# Design review: a minibinder against RNA 2',3'-cyclic phosphodiesterase

Target, from a Spirochaetota bacterium: MRTFLAVTPPIELARELFKSRVPLRNAWSGVRWVKPENFHITLIFLGEQDEALVKKIRKAVFMALVGIKDFEITLNGAGSFGQVSRPKVFIERVEKGREELEILRSAICYRLESPADCEQGRYRPHLTLGRSRRRGLKGPAGGGLLPPEVKTENLRTFPAGEVILYQSILQPEGVQYIGLESWRLH

Starting binder, 69 residues: GPVTIDQLFDLLDFIYQVEQRAINLGDDDGDGELSDEVQALWSIADDARDIADAWEEELVEQLKAEEAQ

Modelled complex:
Amino acid sequence: MRTFLAVTPPIELARELFKSRVPLRNAWSGVRWVKPENFHITLIFLGEQDEALVKKIRKAVFMALVGIKDFEITLNGAGSFGQVSRPKVFIERVEKGREELEILRSAICYRLESPADCEQGRYRPHLTLGRSRRRGLKGPAGGGLLPPEVKTENLRTFPAGEVILYQSILQPEGVQYIGLESWRLH
Amino acid sequence: GPVTIDQLFDLLDFIYQVEQRAINLGDDDGDGELSDEVQALWSIADDARDIADAWEEELVEQLKAEEAQ
């Protein structure tokens, strides 16, 4: 099973965020945009895991969440990884909750034996909106991420109420994410 | 022989790892020039994603054909 751990906005907020980003999607061609049902903030990418490793992951997450209180996440502002004139990944930035996400990830990583993602240096929490395709990428004439009249700020706050273990699968409509298990923060 | 779903996900895992390294070595918000090393990482990820896109399309067509049966 191809797996990752994430915190996911409520679907209603995800749909509102998706609708609010129509100007971004109109400004950029040649992008594979993420559907709101697939919006998430990755904590740890786990990759291919067999059932025995998934069992260890469940135990690690359960133990790591002891003593971690729920917290709020604020998404505020469209951004990118890569160059703004030629972005590779289109994102929503995490403003509030960044430190709490780092602590949560570190607690889980501590209890896992060796996922490579835990050892890759800085953790940069974000919500991916889309990924550029190699061909056809074209943006606003002014060279910015958005037309000048469109605001990058777009404050959205939601509770980081649970951690979800996702499986990546392939279906006729493309790659999909299935929630295998969730753990509620208190 | 034909590509498998496992091969597609192996390639996507590779792309994820290369992209994460490019992100970690690059500047936040991406408004500066990228170093030669970061640009090379993004180029590797682009080449691999071209292949992954072709493999995904082939596999999705196979899944659609099986669904129609």
């Amino acid at each position: 099973m191809r797996t990752f751990l994430a915190v996911t906005p409520p679907i209603e907020l995800a749909r509102e965020l998706f609708k609010s980003r129509v100007p971004l999607r109109n400004a950029w061609s040649g992008v594979r945009w993420v559907k709101p049902e697939n919006f998430h903030i990755t904590l740890i990418f786990l990759g291919e895991q067999d059932e025995a490793l998934v069992k260890k992951i469940r135990k690690a997450v359960f133990m790591a969440l002891v003593g971690i209180k729920d917290f709020e996440i604020t998404l505020n502002g469209a951004g990118s990884f890569g160059q703004v004139s030629r972005p590779k990944v289109f994102i929503e930035r995490v403003e509030k909750g960044r430190e709490e996400l780092e602590i949560l990830r570190s607690a889980i990583c501590y209890r896992l034996e060796s996922p490579a993602d835990c050892e890759q240096g800085r953790y940069r929490p974000h919500l991916t909106l889309g990924r550029s395709r190699r061909r056809g990428l074209k943006g606003p004439a002014g060279g910015g991420l958005l037309p000048p009249e469109v605001k990058t700020e777009n404050l959205r706050t939601f509770p980081a109420g649970e951690v979800i273990l996702y499986q990546s699968i392939l279906q006729p409509e493309g790659v999909q994410y299935i929630g295998l298990e969730s753990w509620r923060l208190h | 022989g034909p590509v498998t779903i496992d091969q597609l996900f192996d390639l996507l895992d590779f792309i994820y790892q290369v992209e994460q390294r490019a992100i970690n070595l690059g500047d936040d918000d991406g408004d500066g020039e990228l170093s030669d090393e970061v640009q090379a990482l993004w180029s590797i990820a682009d080449d691999a994603r071209d292949i992954a896109d072709a493999w995904e399309e082939e596999l999705v067509e196979q899944l659609k054909a099986e669904e129609a049966q």

All structures and binding changes here are computed predictions, not measurements.

The site combines basic side chains with hydrophobic patches. The binder's first helix runs past target R2, F45 and R131, and its loop lies against the target's S80 to V84 stretch, near R93 and R124. Its second helix offers acids to target K88, R134 and R32, and both helices meet target L170. Each step mutates the current lead, meaning the best design so far.

1. Should the binder carry L8F/Q17H/D27P/G30A, its predicted affinity rises. F8 reaches target V175 as well as L170, and H17 settles against target D117. In the loop, A30 adds a backbone hydrogen bond to target G82 and rests on Q83, while P27 only grazes the surface. Fuller packing and a stiffer loop may both help. All four mutations carry forward in the new lead.

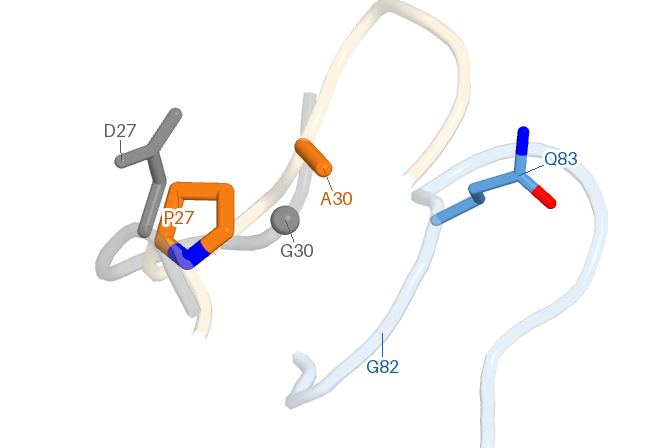
G30A and D27P near target G82 and Q83, with old side chains gray, new ones orange and target residues blue. Here and below, any dashes link polar atoms that lie close in one sampled model; only those that persist from model to model count as bonds in the text.

2. The F9V/D13N/R49T variant shows poorer predicted binding. F9 spans target R2, S168, I169, L170 and V175, of which the smaller valine keeps only R2. N13 reduces a salt bridge with that arginine to a hydrogen bond, and binder D10 loses its bridge too. These losses seem to outweigh removing the positive charge of binder R49 from beside target R131.

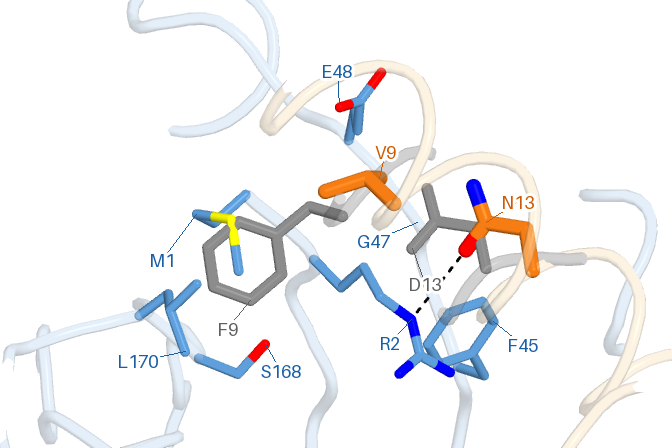
F9V and D13N near target R2, F45, S168 and L170.

3. With D29E/A30Q/E56Q/L63F in place, modelled binding is weaker than for the current lead. D29 hydrogen-bonds to target S80 and pairs with R93, while A30 bonds to the target backbone. Neither longer replacement holds a steady contact. Q56 and F63 both lie against target L170, so the loosened loop is the likelier cause.

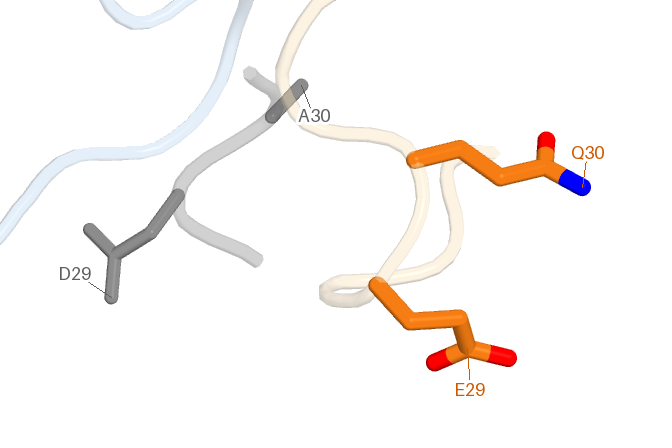
D29E and A30Q, with the old binder laid onto the new pose and no target residue close enough to draw.

4. In the E19N/D29E/D50F/L59V variant, the predicted bond with the target is weaker than in the current lead. E29 again disengages, despite keeping its charge. N19 gives up the salt bridge to target R131, and F50 merely leans on target R134 where aspartate pairs with it. V59 still touches target L170. Lost charge pairing is a plausible cost on so basic a surface.

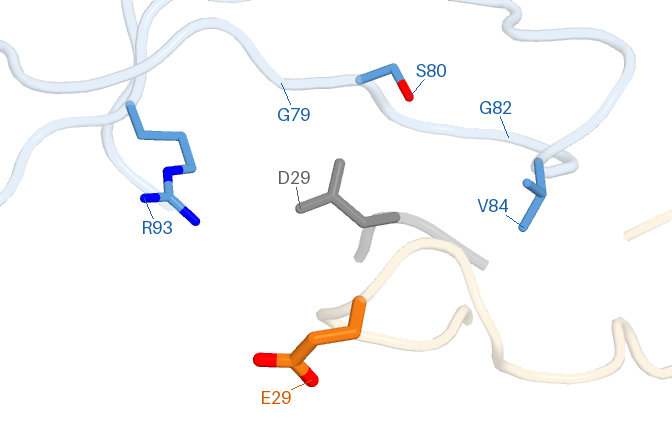
D29E near target S80, V84 and R93.

5. Here is what D13A/A30G/W42Y does: it leaves computed affinity about unchanged, and the lead stays. A13 loses the bridge to target R2 but keeps F45, suggesting that this charge is dispensable. G30 finds a new backbone partner in target S80, and Y42 keeps an aromatic ring against target K88.

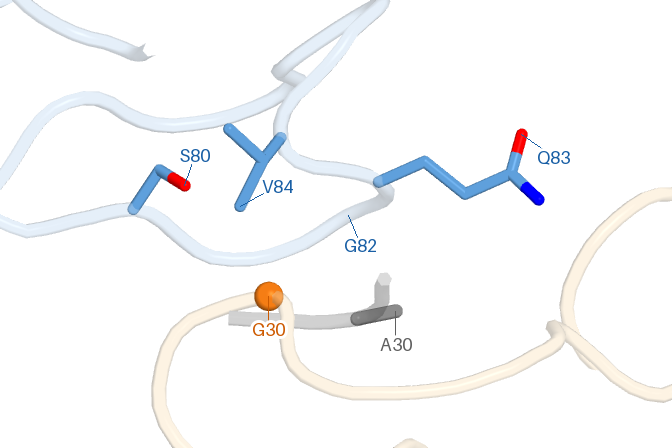
A30G near target S80, G82, Q83 and V84.

6. F9L/D29N/A30K reads as a predicted loss for binding. Leucine is hydrophobic, but of the phenylalanine's partners it retains only target R2. Neither N29 nor K30 holds on to the target. Separate parts of the interface weaken together, so their shares of the loss are unclear.

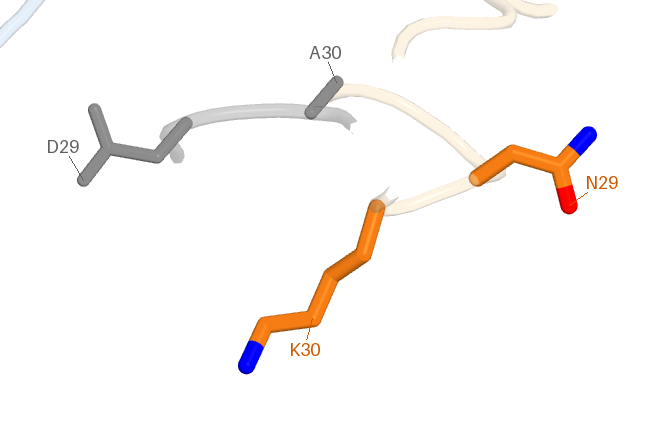
D29N and A30K, with the old binder laid onto the new pose and no target residue near enough to show.

7. Should the binder carry F9V/P27Y/D47T/D50E, its expected affinity falls sharply. V9 again withdraws from the patch around target L170, and binder D6 and D10 lose polar contacts with target R2. T47 forfeits a bridge to target R134, although E50 pairs with both R134 and R135. Y27 finds no lasting partner, and removing proline may loosen the loop.

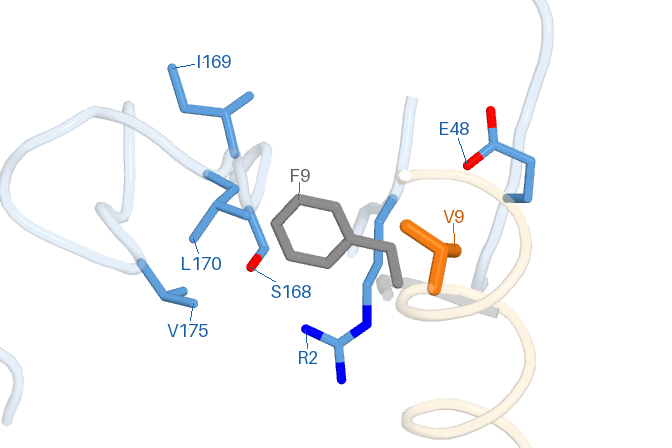
F9V near target R2, S168, I169, L170 and V175.

8. The L34F/E56S/L63F variant shows far poorer modelled binding. Both phenylalanines keep the leucines' partners, and S56 only brushes target L170. Elsewhere, binder I5, N24 and D28 lose contacts, but such modest changes do not explain so large a drop.

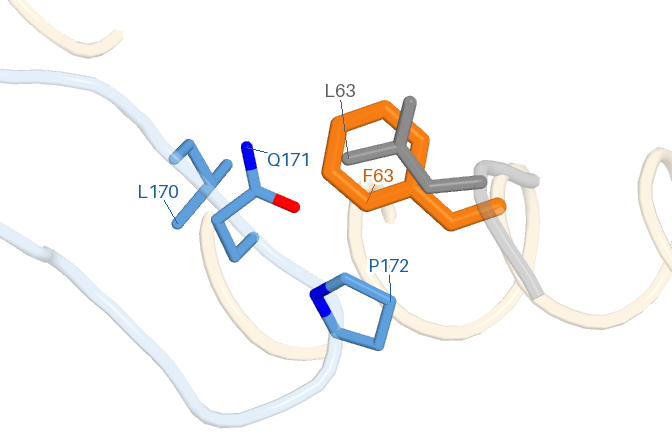
L63F near target L170, Q171 and P172.

9. With D13E/E19P/L34E in place, predicted binding is far weaker than for the current lead. E13 preserves the contacts with target R2 and F45, while E34 keeps target Q83 but loses G82. P19 is the main suspect: it removes the bridge to target R131 and puts a residue with no backbone hydrogen-bond donor inside a helix.

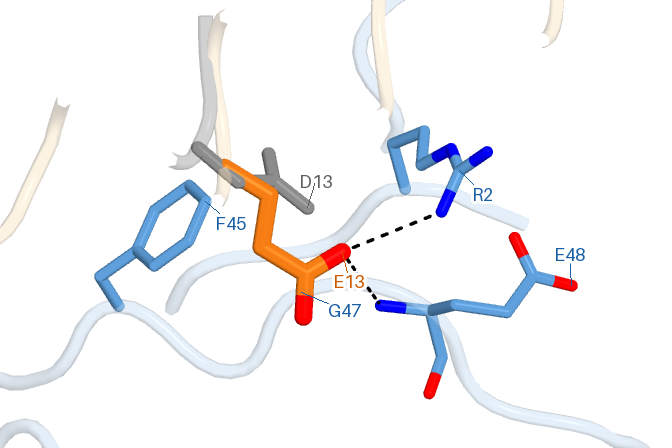
D13E near target R2 and F45.

10. In the D28F/G32M/E33S/V60W variant, the computed interaction is weaker than in the current lead. F28 spreads over target F81, I91, R93 and R124 but cannot form the salt bridge that aspartate makes. The other mutated positions keep their partners, while binder I5 and L63 come off target L170. The missing acid or the bulk of W60 could be responsible.

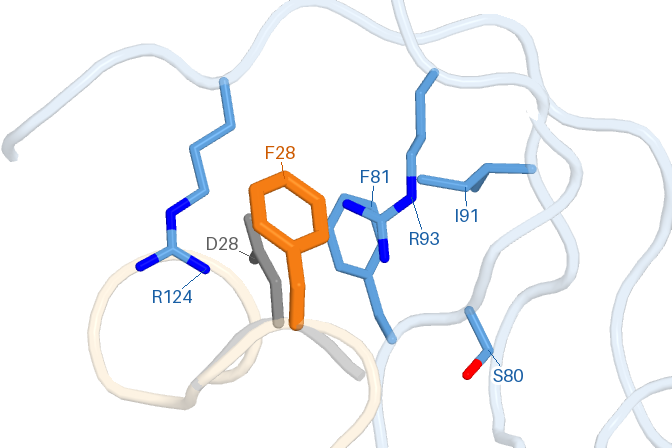
D28F near target F81, I91, R93 and R124.

11. The effect of I23E/D29E/E33D/D53N is to lower predicted affinity. This time E29 retains the bridge to target R93, but not the contacts with S80 and V84. N53 exchanges salt bridges with target R32 and R133 for a hydrogen bond to R32. E23 sets a charge against the hydrophobic target F81, another possible cost, while D33 loses only a glancing contact.

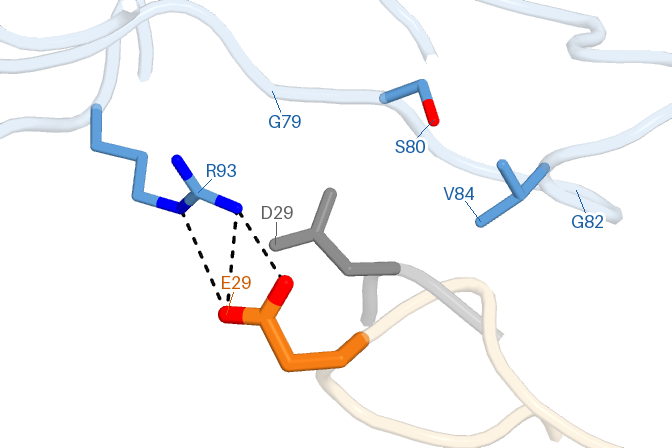
D29E with target S80, G82, V84 and R93.

12. D13E/G26S/P27D/A30G is close to a non-event for modelled binding, and is not kept. E13 pairs with target R2 just as aspartate does, and S26 gains a backbone hydrogen bond to target R124. G30 loosens its hold on target G82 and V84, yet glycine again appears tolerable there.

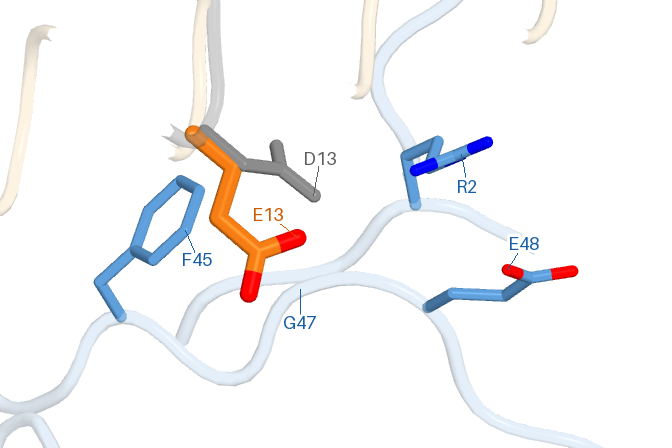
D13E with target R2, F45, G47 and E48.

13. Should the binder carry Y16V/E19L/D29H/L34Q, its predicted affinity drops steeply. The variant cannot be placed reliably on the target, so its contacts are unknown. In the lead, Y16 lies on target F45 and hydrogen-bonds to D117, E19 and D29 pair with target arginines, and L34 covers target G82 and Q83. Replacing them together probably removes too much support.

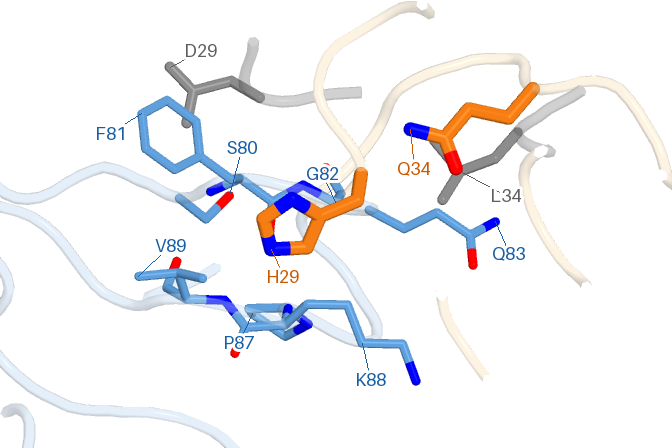
D29H and L34Q laid onto the earlier design's pose, near target S80, F81, G82 and Q83.

14. The D13E/V60I/K64R variant shows essentially unchanged predicted binding, so the lead stands. All three mutations are conservative. E13 keeps target R2 and F45, I60 stays on target P172, and R64 trades packing against that proline for a hydrogen bond to its backbone.

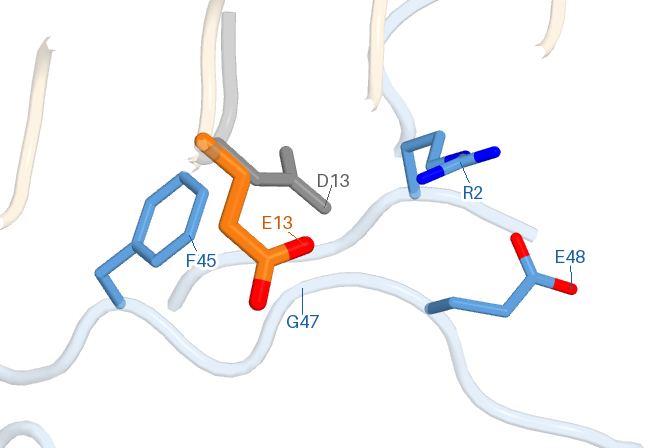
D13E beside target R2 and F45.

15. With Q20E/L34D/E56Q in place, computed binding is about the same as for the current lead, which is retained. E20 brings a like charge near target D117 and D34 loses target G82, while Q56 sits more firmly on target L170. These effects may cancel, or each may be small. Position 34 apparently need not be hydrophobic.

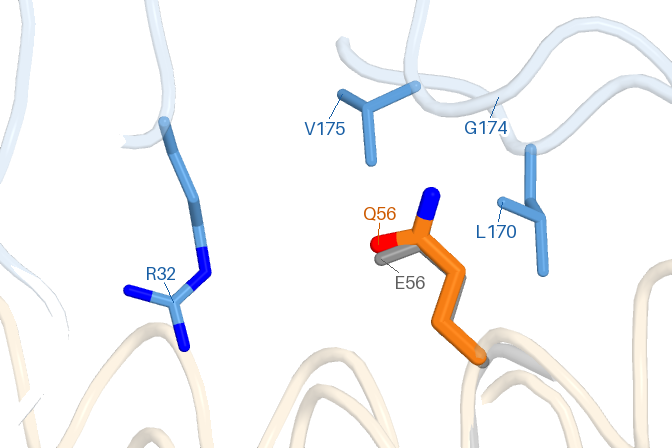
E56Q near target R32, L170, G174 and V175.

16. In the D13A/D28E/A45L variant, the predicted bond with the target is stronger than in the current lead. The longer E28 stays on target F81 and moves its salt bridge from target R124 to R93. A13 keeps target F45, and binder D6 gains a bridge to target R2, perhaps replacing the one lost. L45 has no steady target contact, so any effect is probably indirect. No mutation can be credited alone, and all three are kept.

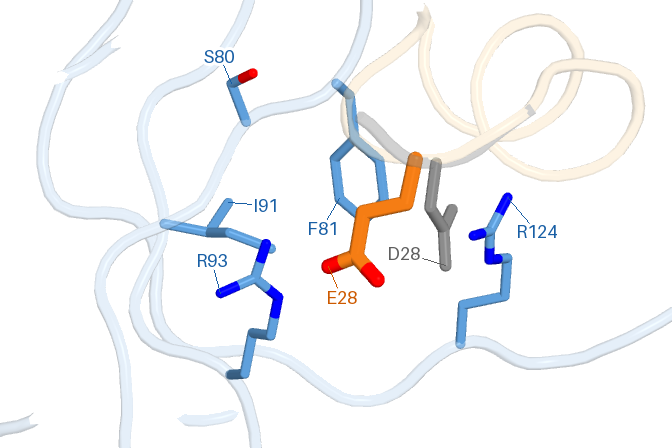
D28E near target F81, R93 and R124.

The best design overall comes from step 16. It carries L8F/D13A/Q17H/D27P/D28E/G30A/A45L and is predicted to bind better than the start, with a confidently modelled interface.

Final sequence: GPVTIDQFFDLLAFIYHVEQRAINLGPEDADGELSDEVQALWSILDDARDIADAWEEELVEQLKAEEAQ

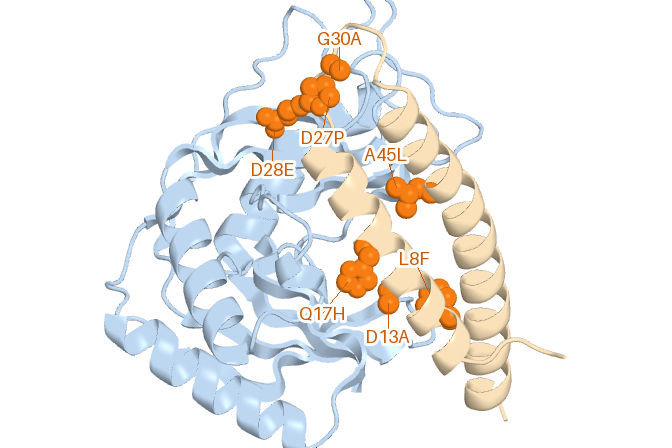
The final complex, with the target pale blue, the binder pale orange and side chains that differ from the start as orange spheres.

Because every step combines mutations, preferences at single positions remain inferences. The predictions favor acids facing the target's basic residues: binder D6 and D10 at target R2, E19 at target R131, E28 and D29 at target R93, and D46, D47, D50 and D53 along target K88, R134, R32 and R133. They also favor aromatic and hydrophobic cover, with binder F8, F9, L59 and L63 around target L170, Y16 on target F45, and I23 and W42 on target F81.

In the binder's loop, the predictions favor aspartate at 29 and a small residue, alanine or glycine, at 30. Position 13 accepts alanine or either acid, and 60 and 64 tolerate conservative changes. The changes to avoid appear only in variants predicted to bind more weakly: shrinking F9, replacing E19, replacing D29 even with glutamate, enlarging A30 or L63, and neutralizing the acids at 28, 47, 50 or 53.